# Side-chain replacements in a nanobody against an Octadecabacter DUF1127 family protein

Target, the Octadecabacter DUF1127 family protein: MTTLTATFFSGTSLRSRFETFRAQLDEKVAKRKIYQTTLKELEQCSARDLQDLGIAPSSIQQIAHEAAYGA

Starting nanobody (VHH), numbered sequentially along the chain: QVQLQESGGGLVQPGGSLRLSCAASGSILIILLLGWYRQAPGKQREQVATINIEGSTKYADSVKGRFTISRDNAKNTVYLQMNSLKPEDTAVYYCNAKYLSGSARLQESWGQGTQVTVSS

Structure prediction before any mutation:
């Protein structure tokens, strides 16, 4: 759990740092949700579906990771 | 939804060349498979070429050695270089994408098609 111990710094500076931290946390949560949803979607594909896409079943986790965290 | 826009079709003489382009736009996480399909009048749509996320390609036997599919991942664009064109290549060419949308749903989109006519 992150501690909010910086309350005694400049109000504008403290607010900016806190908003930056919150934005970073929100981004991590959103990306993890994308990863989990992508993984679930690909895991529901049949072996035939994956073959038609040219995707090895062992690559599903890598593809989900790329979808969530890559560009 | 994802929109696919083809370009590059036209009229060409036998033995000529054309380069088709297809640009994907919209909410895309990742494109898994891109392809070109064609449909001649009175015939069923057939697969011409595909390229997957790893860059592996597949071609219809009738176009092997003459057509080359490629992709530009930075632009979400797929190309079909068509060389040594024959009258039997005359068809409407469609771009197809199988992709994960911005909501991580597996979806498929088709372009509107571009006419390729090969005639003497």
């Amino acid at each position: 759990m992150t501690t909010l111990t910086a309350t005694f710094f400049s109000g504008t500076s403290l607010r900016s740092r806190f908003e930056t931290f919150r934005a970073q946390l929100d981004e991590k949560v959103a990306k993890r949700k994308i990863y989990q949803t992508t993984l679930k979607e690909l895991e529901q594909c049949s072996a035939r579906d994956l073959q038609d896409l040219g995707i090895a079943p062992s690559s599903i986790q890598q593809i989900a990771h790329e979808a969530a965290y890559g560009a | 939804q994802v929109q696919l826009q083809e370009s590059g079709g036209g009229l060409v003489q036998p033995g000529g060349s054309l380069r088709l382009s297809c640009a994907a736009s919209g909410s895309i996480l990742i494109i898994l498979l891109l392809g070109w399909y064609r449909q001649a009048p009175g015939k069923q749509r057939e697969q011409v070429a595909t390229i997957n996320i790893e860059g592996s390609t597949k071609y219809a036997d009738s176009v092997k050695g003459r057509f080359t599919i490629s992709r530009d991942n930075a632009k979400n664009t797929v190309y079909l270089q068509m060389n040594s064109l024959k009258p039997e290549d005359t068809a409407v060419y469609y771009c197809n994408a199988k992709y994960l949308s911005g909501s991580a749903r597996l979806q498929e989109s088709w372009g509107q098609g571009t006419q390729v006519t090969v005639s003497s």

All structures and outcomes described here were computed rather than measured, and may not reflect real binding.

## Round 1

I30A+L106F altered the starting nanobody, the first baseline. Binder I30 (CDR1) lay against target E66 and A67, while L106 (CDR3) met target E41 through packing and a backbone hydrogen bond. Predicted binding strength was far lower than for the baseline. No reliable pose emerged, and either replacement could have been responsible.

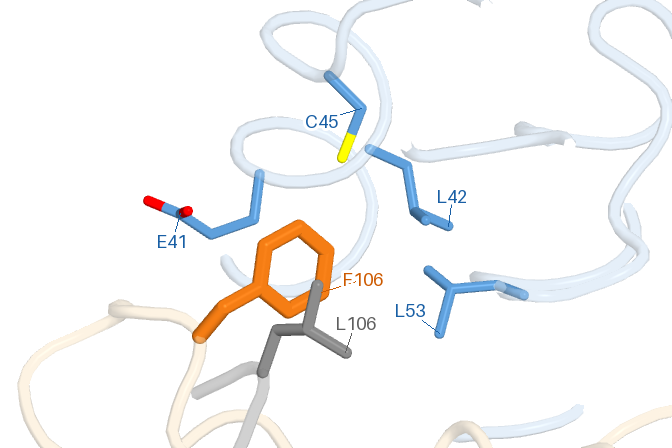
L106F near target E41, L42, C45 and L53, with the old side chain gray, the new one orange and target residues blue. Each close-up shows one of several predicted models, with close polar atoms joined by dashes; the text goes by what most predictions agree on, which may be fewer bonds.

## Round 2

E54D+L100F shortened binder E54 (CDR2), which grazed target G54 and S59, and enlarged L100 (CDR3), which rested on target T38. Judged against the baseline, the modelled hold was much looser. The complex could not be placed confidently, perhaps because a rigid ring fitted poorly beside target T38.

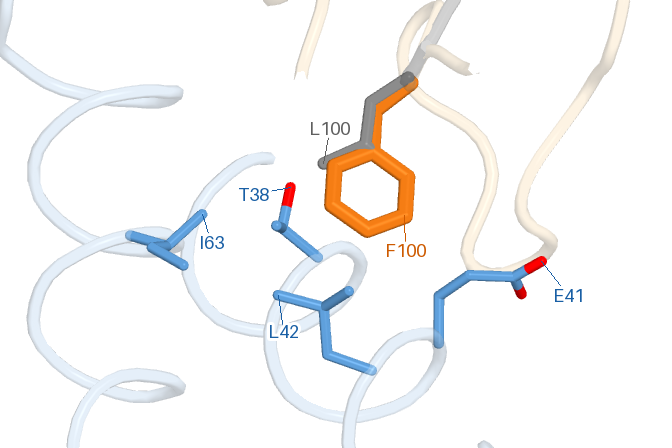
L100F overlaid on the earlier pose, near target T38, E41, L42 and I63.

## Round 3

I30Y+Y99F replaced binder I30, which contacted target E66 and A67, and Y99 (CDR3), which had no consistent target contact. In the prediction, the variant performed better than the baseline and took its place. Y30 kept both contacts, reached target I63 and hydrogen-bonded to target E66. F99 made no lasting contact, so the tyrosine's ring and hydroxyl were the likelier source of the gain.

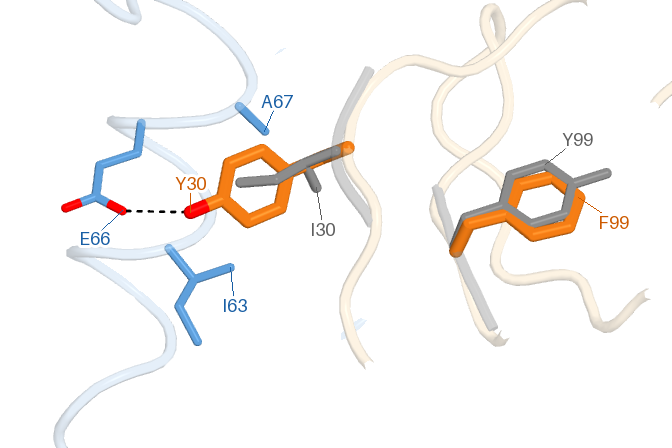
I30Y+Y99F with target I63, E66 and A67.

## Round 4

L100Y+S103G changed two CDR3 residues: L100, lying on target T38, and S103, which brushed target T37. The binder was expected to bind far less avidly than the baseline. Its placement was uncertain. A second aromatic at binder position 100 suggested limited room, although glycine may also have loosened the loop.

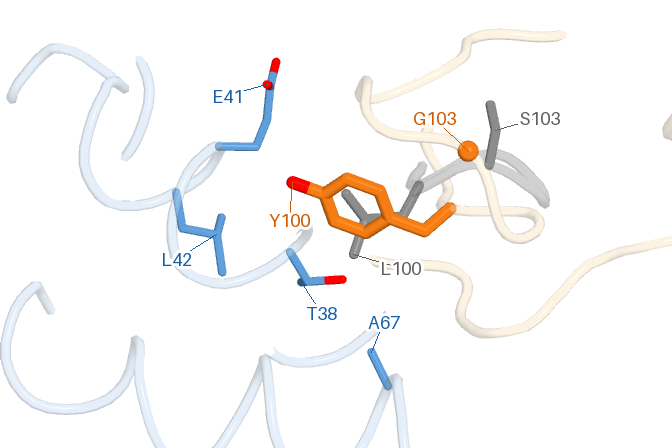
L100Y+S103G with target T38, E41, L42 and A67.

## Round 5

L32V+L100G trimmed binder L32 (CDR1), which packed against target L53 and I55, and removed the L100 side chain from target T38. Predicted affinity declined sharply. V32 kept its partners, but G100 only skimmed target E41 and the pose shifted. Binder Y30 traded target I63 and its E66 hydrogen bond for T38 and an E41 hydrogen bond. Binder L29 lost target A67, while N52 gained a hydrogen bond to the target L53 backbone. The two leucines probably helped seat the binder.

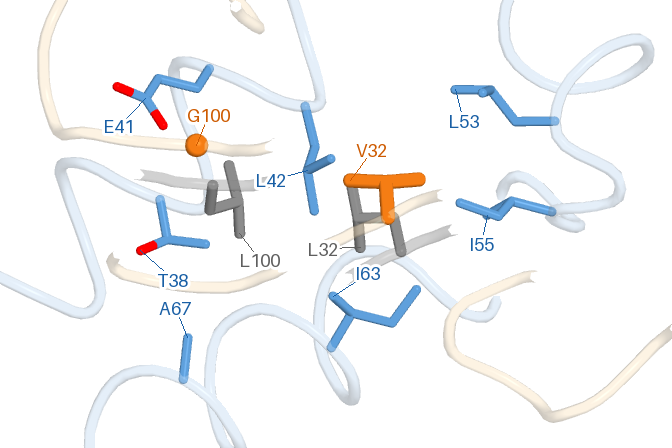
L32V+L100G with target T38, E41, L42, L53, I55, I63 and A67.

## Round 6

L29F+A104D+L106R affected binder L29 (CDR1), which touched target I34 and A67, A104 (CDR3), on target T37 and T38, and L106, on target E41. Computed binding strength fell far below the baseline's. No dependable pose was found. Putting charges at two packing positions may have been costly, even with acidic target E41 near the arginine.

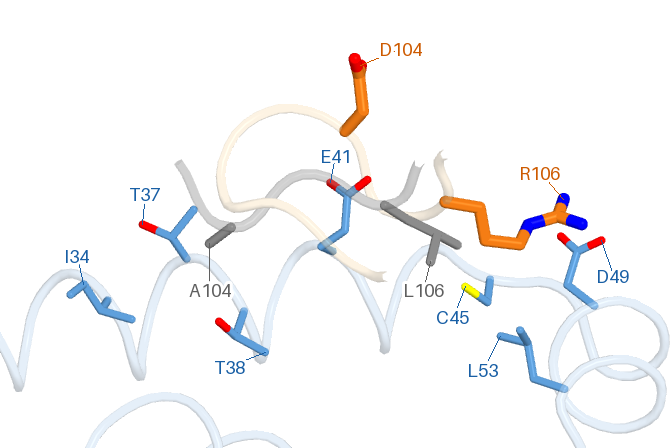
L106R+A104D overlaid on the earlier pose, near target I34, T37, T38, E41 and L53.

## Round 7

L29F+L33I replaced two CDR1 leucines, L29 on target I34 and A67, and L33 on target L53. Relative to the baseline, the predicted hold was far looser. The binding mode was unresolved. Both new residues were hydrophobic, suggesting that shape mattered at one or both sites.

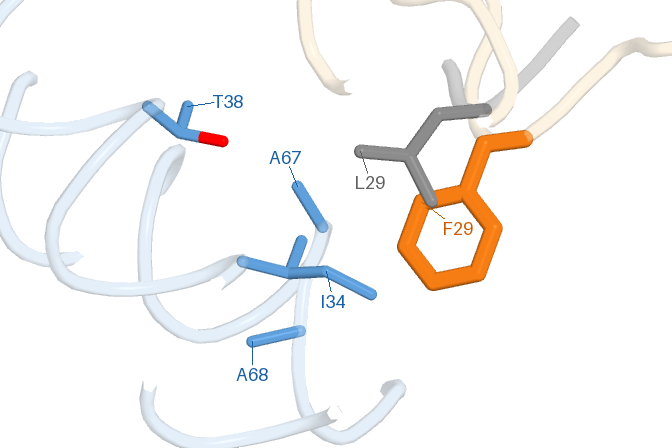
L29F with target I34, T38, A67 and A68.

## Round 8

L32G+I53V reduced binder L32, which met target L53 and I55, and I53 (CDR2), which met target I63. The variant performed much worse than the baseline in the model and yielded no credible pose. Losing the entire leucine side chain from a hydrophobic patch seemed more damaging than losing one carbon from I53.

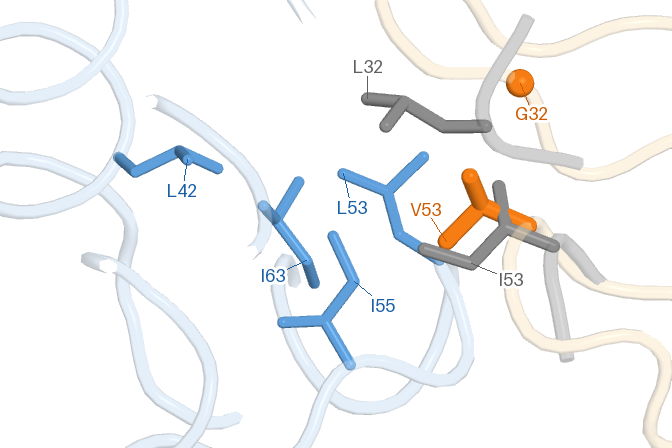
L32G+I53V with target L42, L53, I55 and I63.

## Round 9

I53V+K98R changed binder I53, against target I63, and K98 (CDR3), against target L53. This binder was predicted to bind more avidly than the baseline, and both replacements were carried forward. V53 only grazed target I63, while R98 still lay on target L53. These contacts did not explain the gain, but valine's tolerance here pointed to L32G as the problem in round 8.

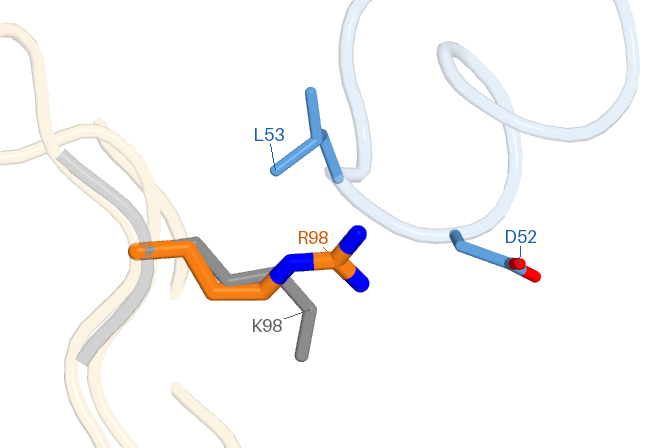
K98R with target D52 and L53.

## Round 10

L33V+L100I replaced binder L33, on target L53, and L100, now only lightly touching target T38, E41 and A67. Modelled affinity declined from the baseline. V33 retained target L53 and I100 packed against target T38, but binder L29 lost target I34. Branching closer to the backbone may have displaced neighbouring contacts.

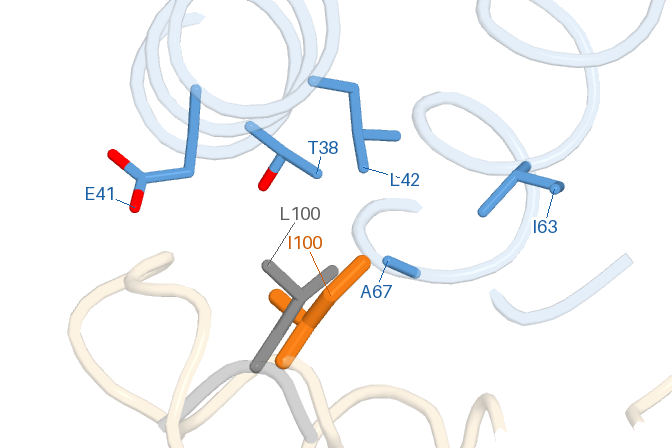
L100I with target T38, E41, L42, I63 and A67.

## Round 11

Y30F+R98K removed the hydroxyl from binder Y30, hydrogen-bonded to target E66, and restored lysine in place of R98, on target L53. Predicted binding strength was lower than for the baseline. F30 and K98 kept their packing partners, but the hydrogen bond disappeared and binder A104 lost target T38. This was consistent with a useful hydroxyl, though the lysine may have contributed.

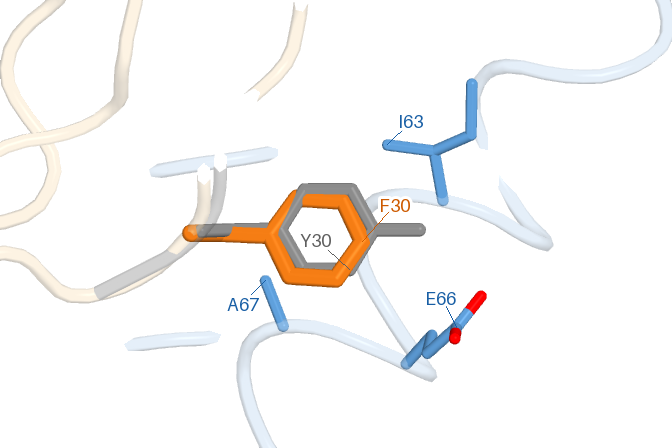
Y30F with target I63, E66 and A67.

## Round 12

L34M+E54D+S101N involved binder L34 (CDR1) and S101 (CDR3), neither in regular contact with the target, and E54, which brushed target S59. The computed hold was neither firmer nor looser than the baseline's, and the baseline was retained. None of the new residues engaged the target consistently. The apparent tolerance of E54D implicated L100F in round 2.

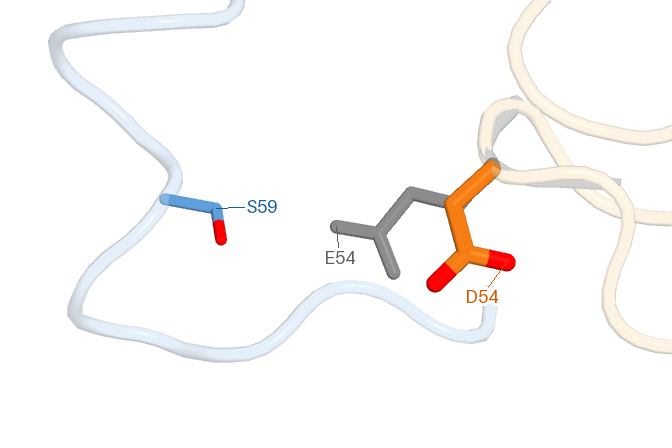
E54D with target S59.

## Round 13

L33I+L106H replaced binder L33, beside target L53, and L106, which packed and hydrogen-bonded with target E41. The variant was predicted to perform far worse than the baseline. No convincing pose was obtained, as with L33I in round 7, although the polar histidine ring was an equally plausible cause.

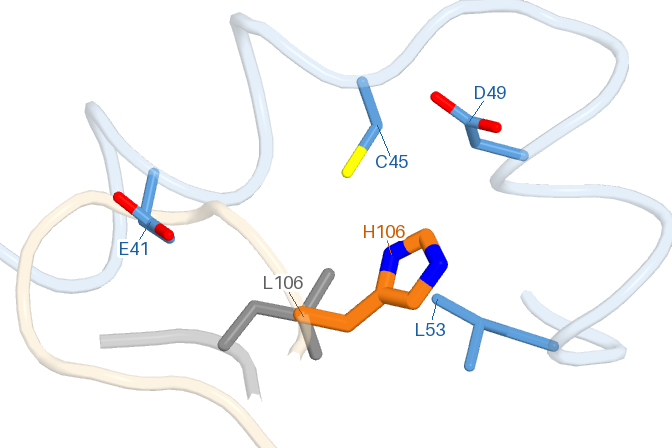
L106H overlaid on the earlier pose, near target E41, C45, D49 and L53.

## Round 14

A104L+R105H changed binder A104, on target T37 and T38, and R105 (CDR3), which formed a salt bridge with target E41. The binder was expected to bind less avidly than the baseline. L104 contacted target I34 and T37, and H105 scarcely reached target E41. Binder L29 lost both partners, although N52 hydrogen-bonded to the target L53 backbone. The larger leucine may have displaced L29, and the shorter, mostly neutral histidine probably could not sustain the salt bridge.

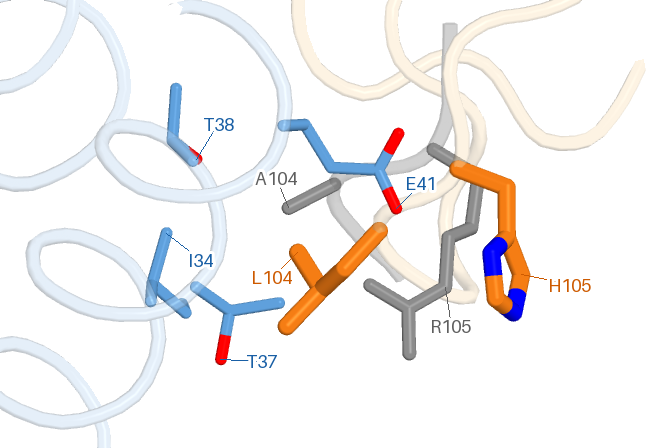
A104L+R105H with target I34, T37, T38 and E41.

## Round 15

E54L+L106Y replaced binder E54, at the edge of target S59, and L106, on target E41. Predicted affinity declined. L54 merely brushed target G54, while Y106 preserved both E41 interactions and added target C45 and L53. Binder N52 gained a hydrogen bond to the target L53 backbone, but A104 lost target T38. The ring's extra packing may have come at the expense of CDR3 seating.

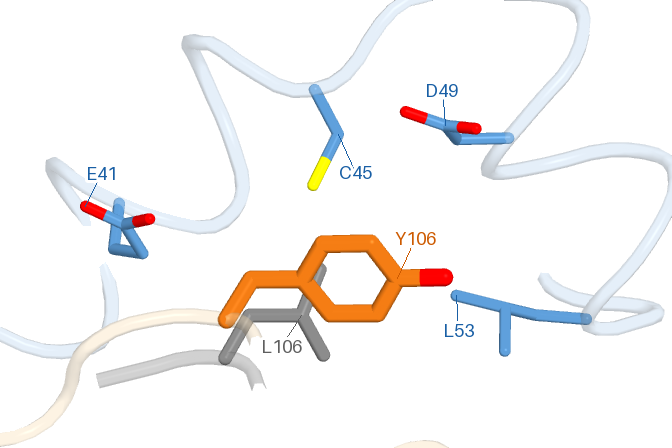
L106Y with target E41, C45, D49 and L53.

## Round 16

L29V+L106W shortened binder L29, which bridged target I34 and A67, and enlarged L106 beside target E41. Modelled binding strength was far below that of the baseline. The pose was indeterminate; valine may have been too short, tryptophan too bulky, or both.

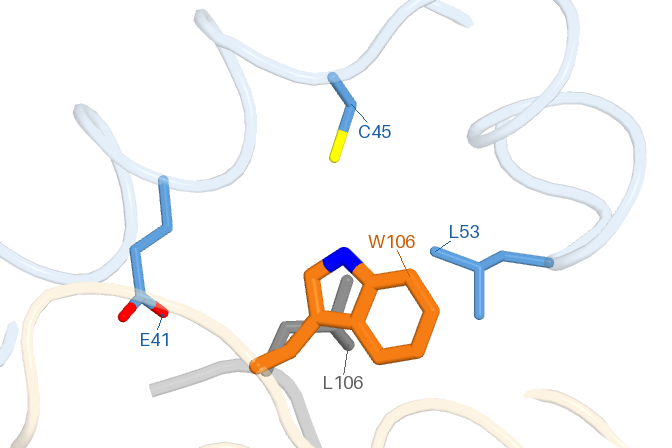
L106W with target E41, C45 and L53.

## Round 17

E54N+S56T altered two CDR2 residues: E54, which skimmed target S59, and S56, which had no persistent contact. The predicted hold was about as firm as the baseline's, so neither replacement was kept. N54 just reached target G54 and T56 remained unengaged, suggesting that both positions were peripheral.

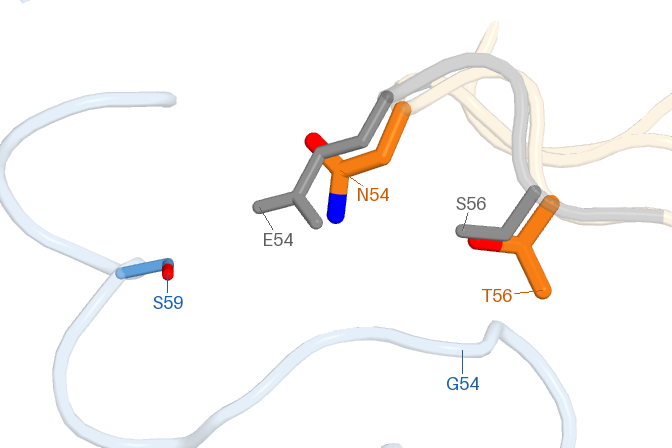
E54N+S56T with target G54 and S59.

## Round 18

L29F+L33F put rings in place of binder L29, on target I34 and A67, and L33, on target L53. In the model, the variant performed much worse than the baseline. Both rings kept those partners. Binder V53 gained packing with target I63, while N52 and E54 hydrogen-bonded to the target L53 backbone and S59, respectively. However, binder Y30 lost target I63 and A104 lost target T38, so the added bulk may have disturbed more valuable contacts.

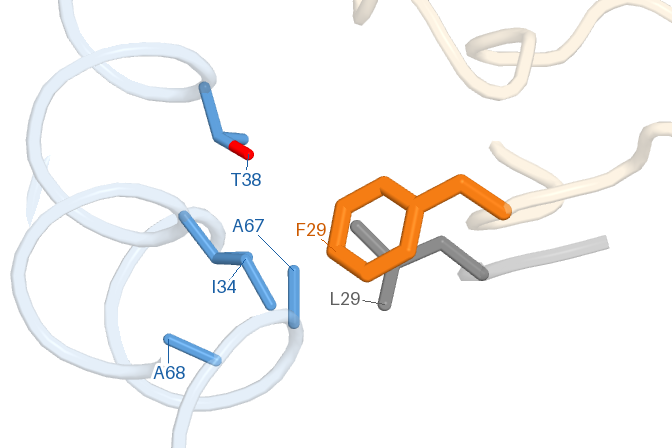
L29F with target I34, T38, A67 and A68.

## Round 19

V53W+G102D+Q107A replaced binder V53, in marginal contact with target I63, and two CDR3 residues without steady target contacts. This binder was predicted to bind more avidly than the baseline, and all three replacements were kept. W53 spread across target S59, Q62 and I63, whereas D102 and A107 stayed unengaged. The broad indole ring probably covered helix surface that valine could not reach, although its effect was not isolated.

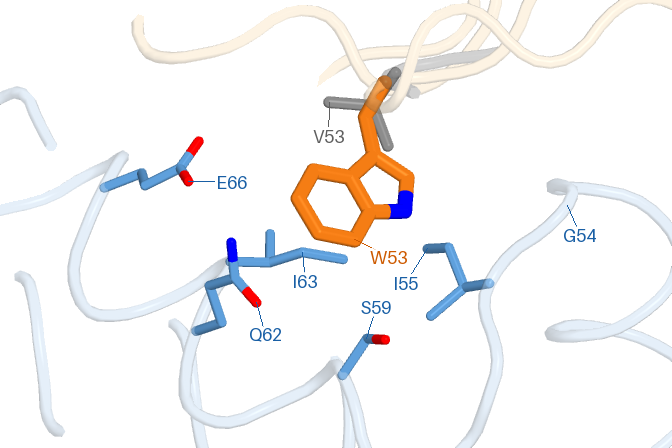
V53W with target G54, I55, S59, Q62, I63 and E66.

## Final design and target preferences

The best design carried I30Y+I53W+K98R+Y99F+G102D+Q107A. It had a confidently modelled interface and was predicted to bind far better than the starting nanobody.

Final sequence: QVQLQESGGGLVQPGGSLRLSCAASGSILYILLLGWYRQAPGKQREQVATINWEGSTKYADSVKGRFTISRDNAKNTVYLQMNSLKPEDTAVYYCNARFLSDSARLAESWGQGTQVTVSS

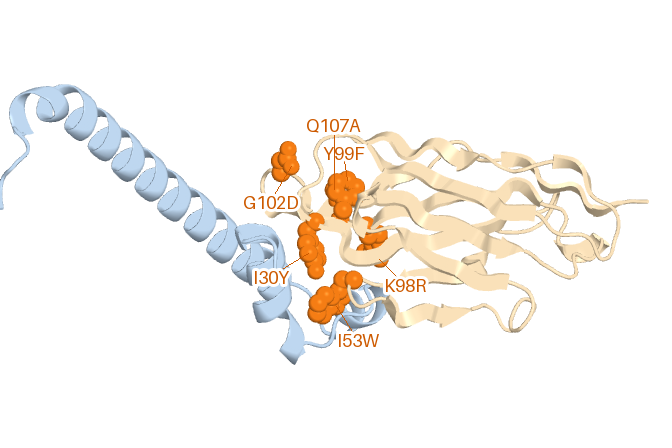
The whole final complex, with the target pale blue, the binder pale orange and side chains that differ from the start as orange spheres.

The predictions favored aromatic residues along the target helix spanning S59 to A67: tyrosine at binder position 30, whose hydroxyl could bond to target E66, and tryptophan at 53. They favored binder leucines at 29, against target I34 and A67, and at 32 and 33, against the hydrophobic patch around target L53. Binder R98 also lay on that patch, and N52 hydrogen-bonded to the target G54 backbone.

Along the target's T37 to E41 stretch, the predictions favored a small binder residue at 104, leucines at 100 and 106, and possibly arginine at 105. Binder positions 34, 56 and 101 tolerated conservative changes, as did 54.

Every variant that replaced binder L29, L32, L33, L100 or L106 fared worse in the predictions, although always alongside another replacement. The results therefore argued against rings, truncation or altered branching at these leucines, and against adding contacts that displaced existing ones.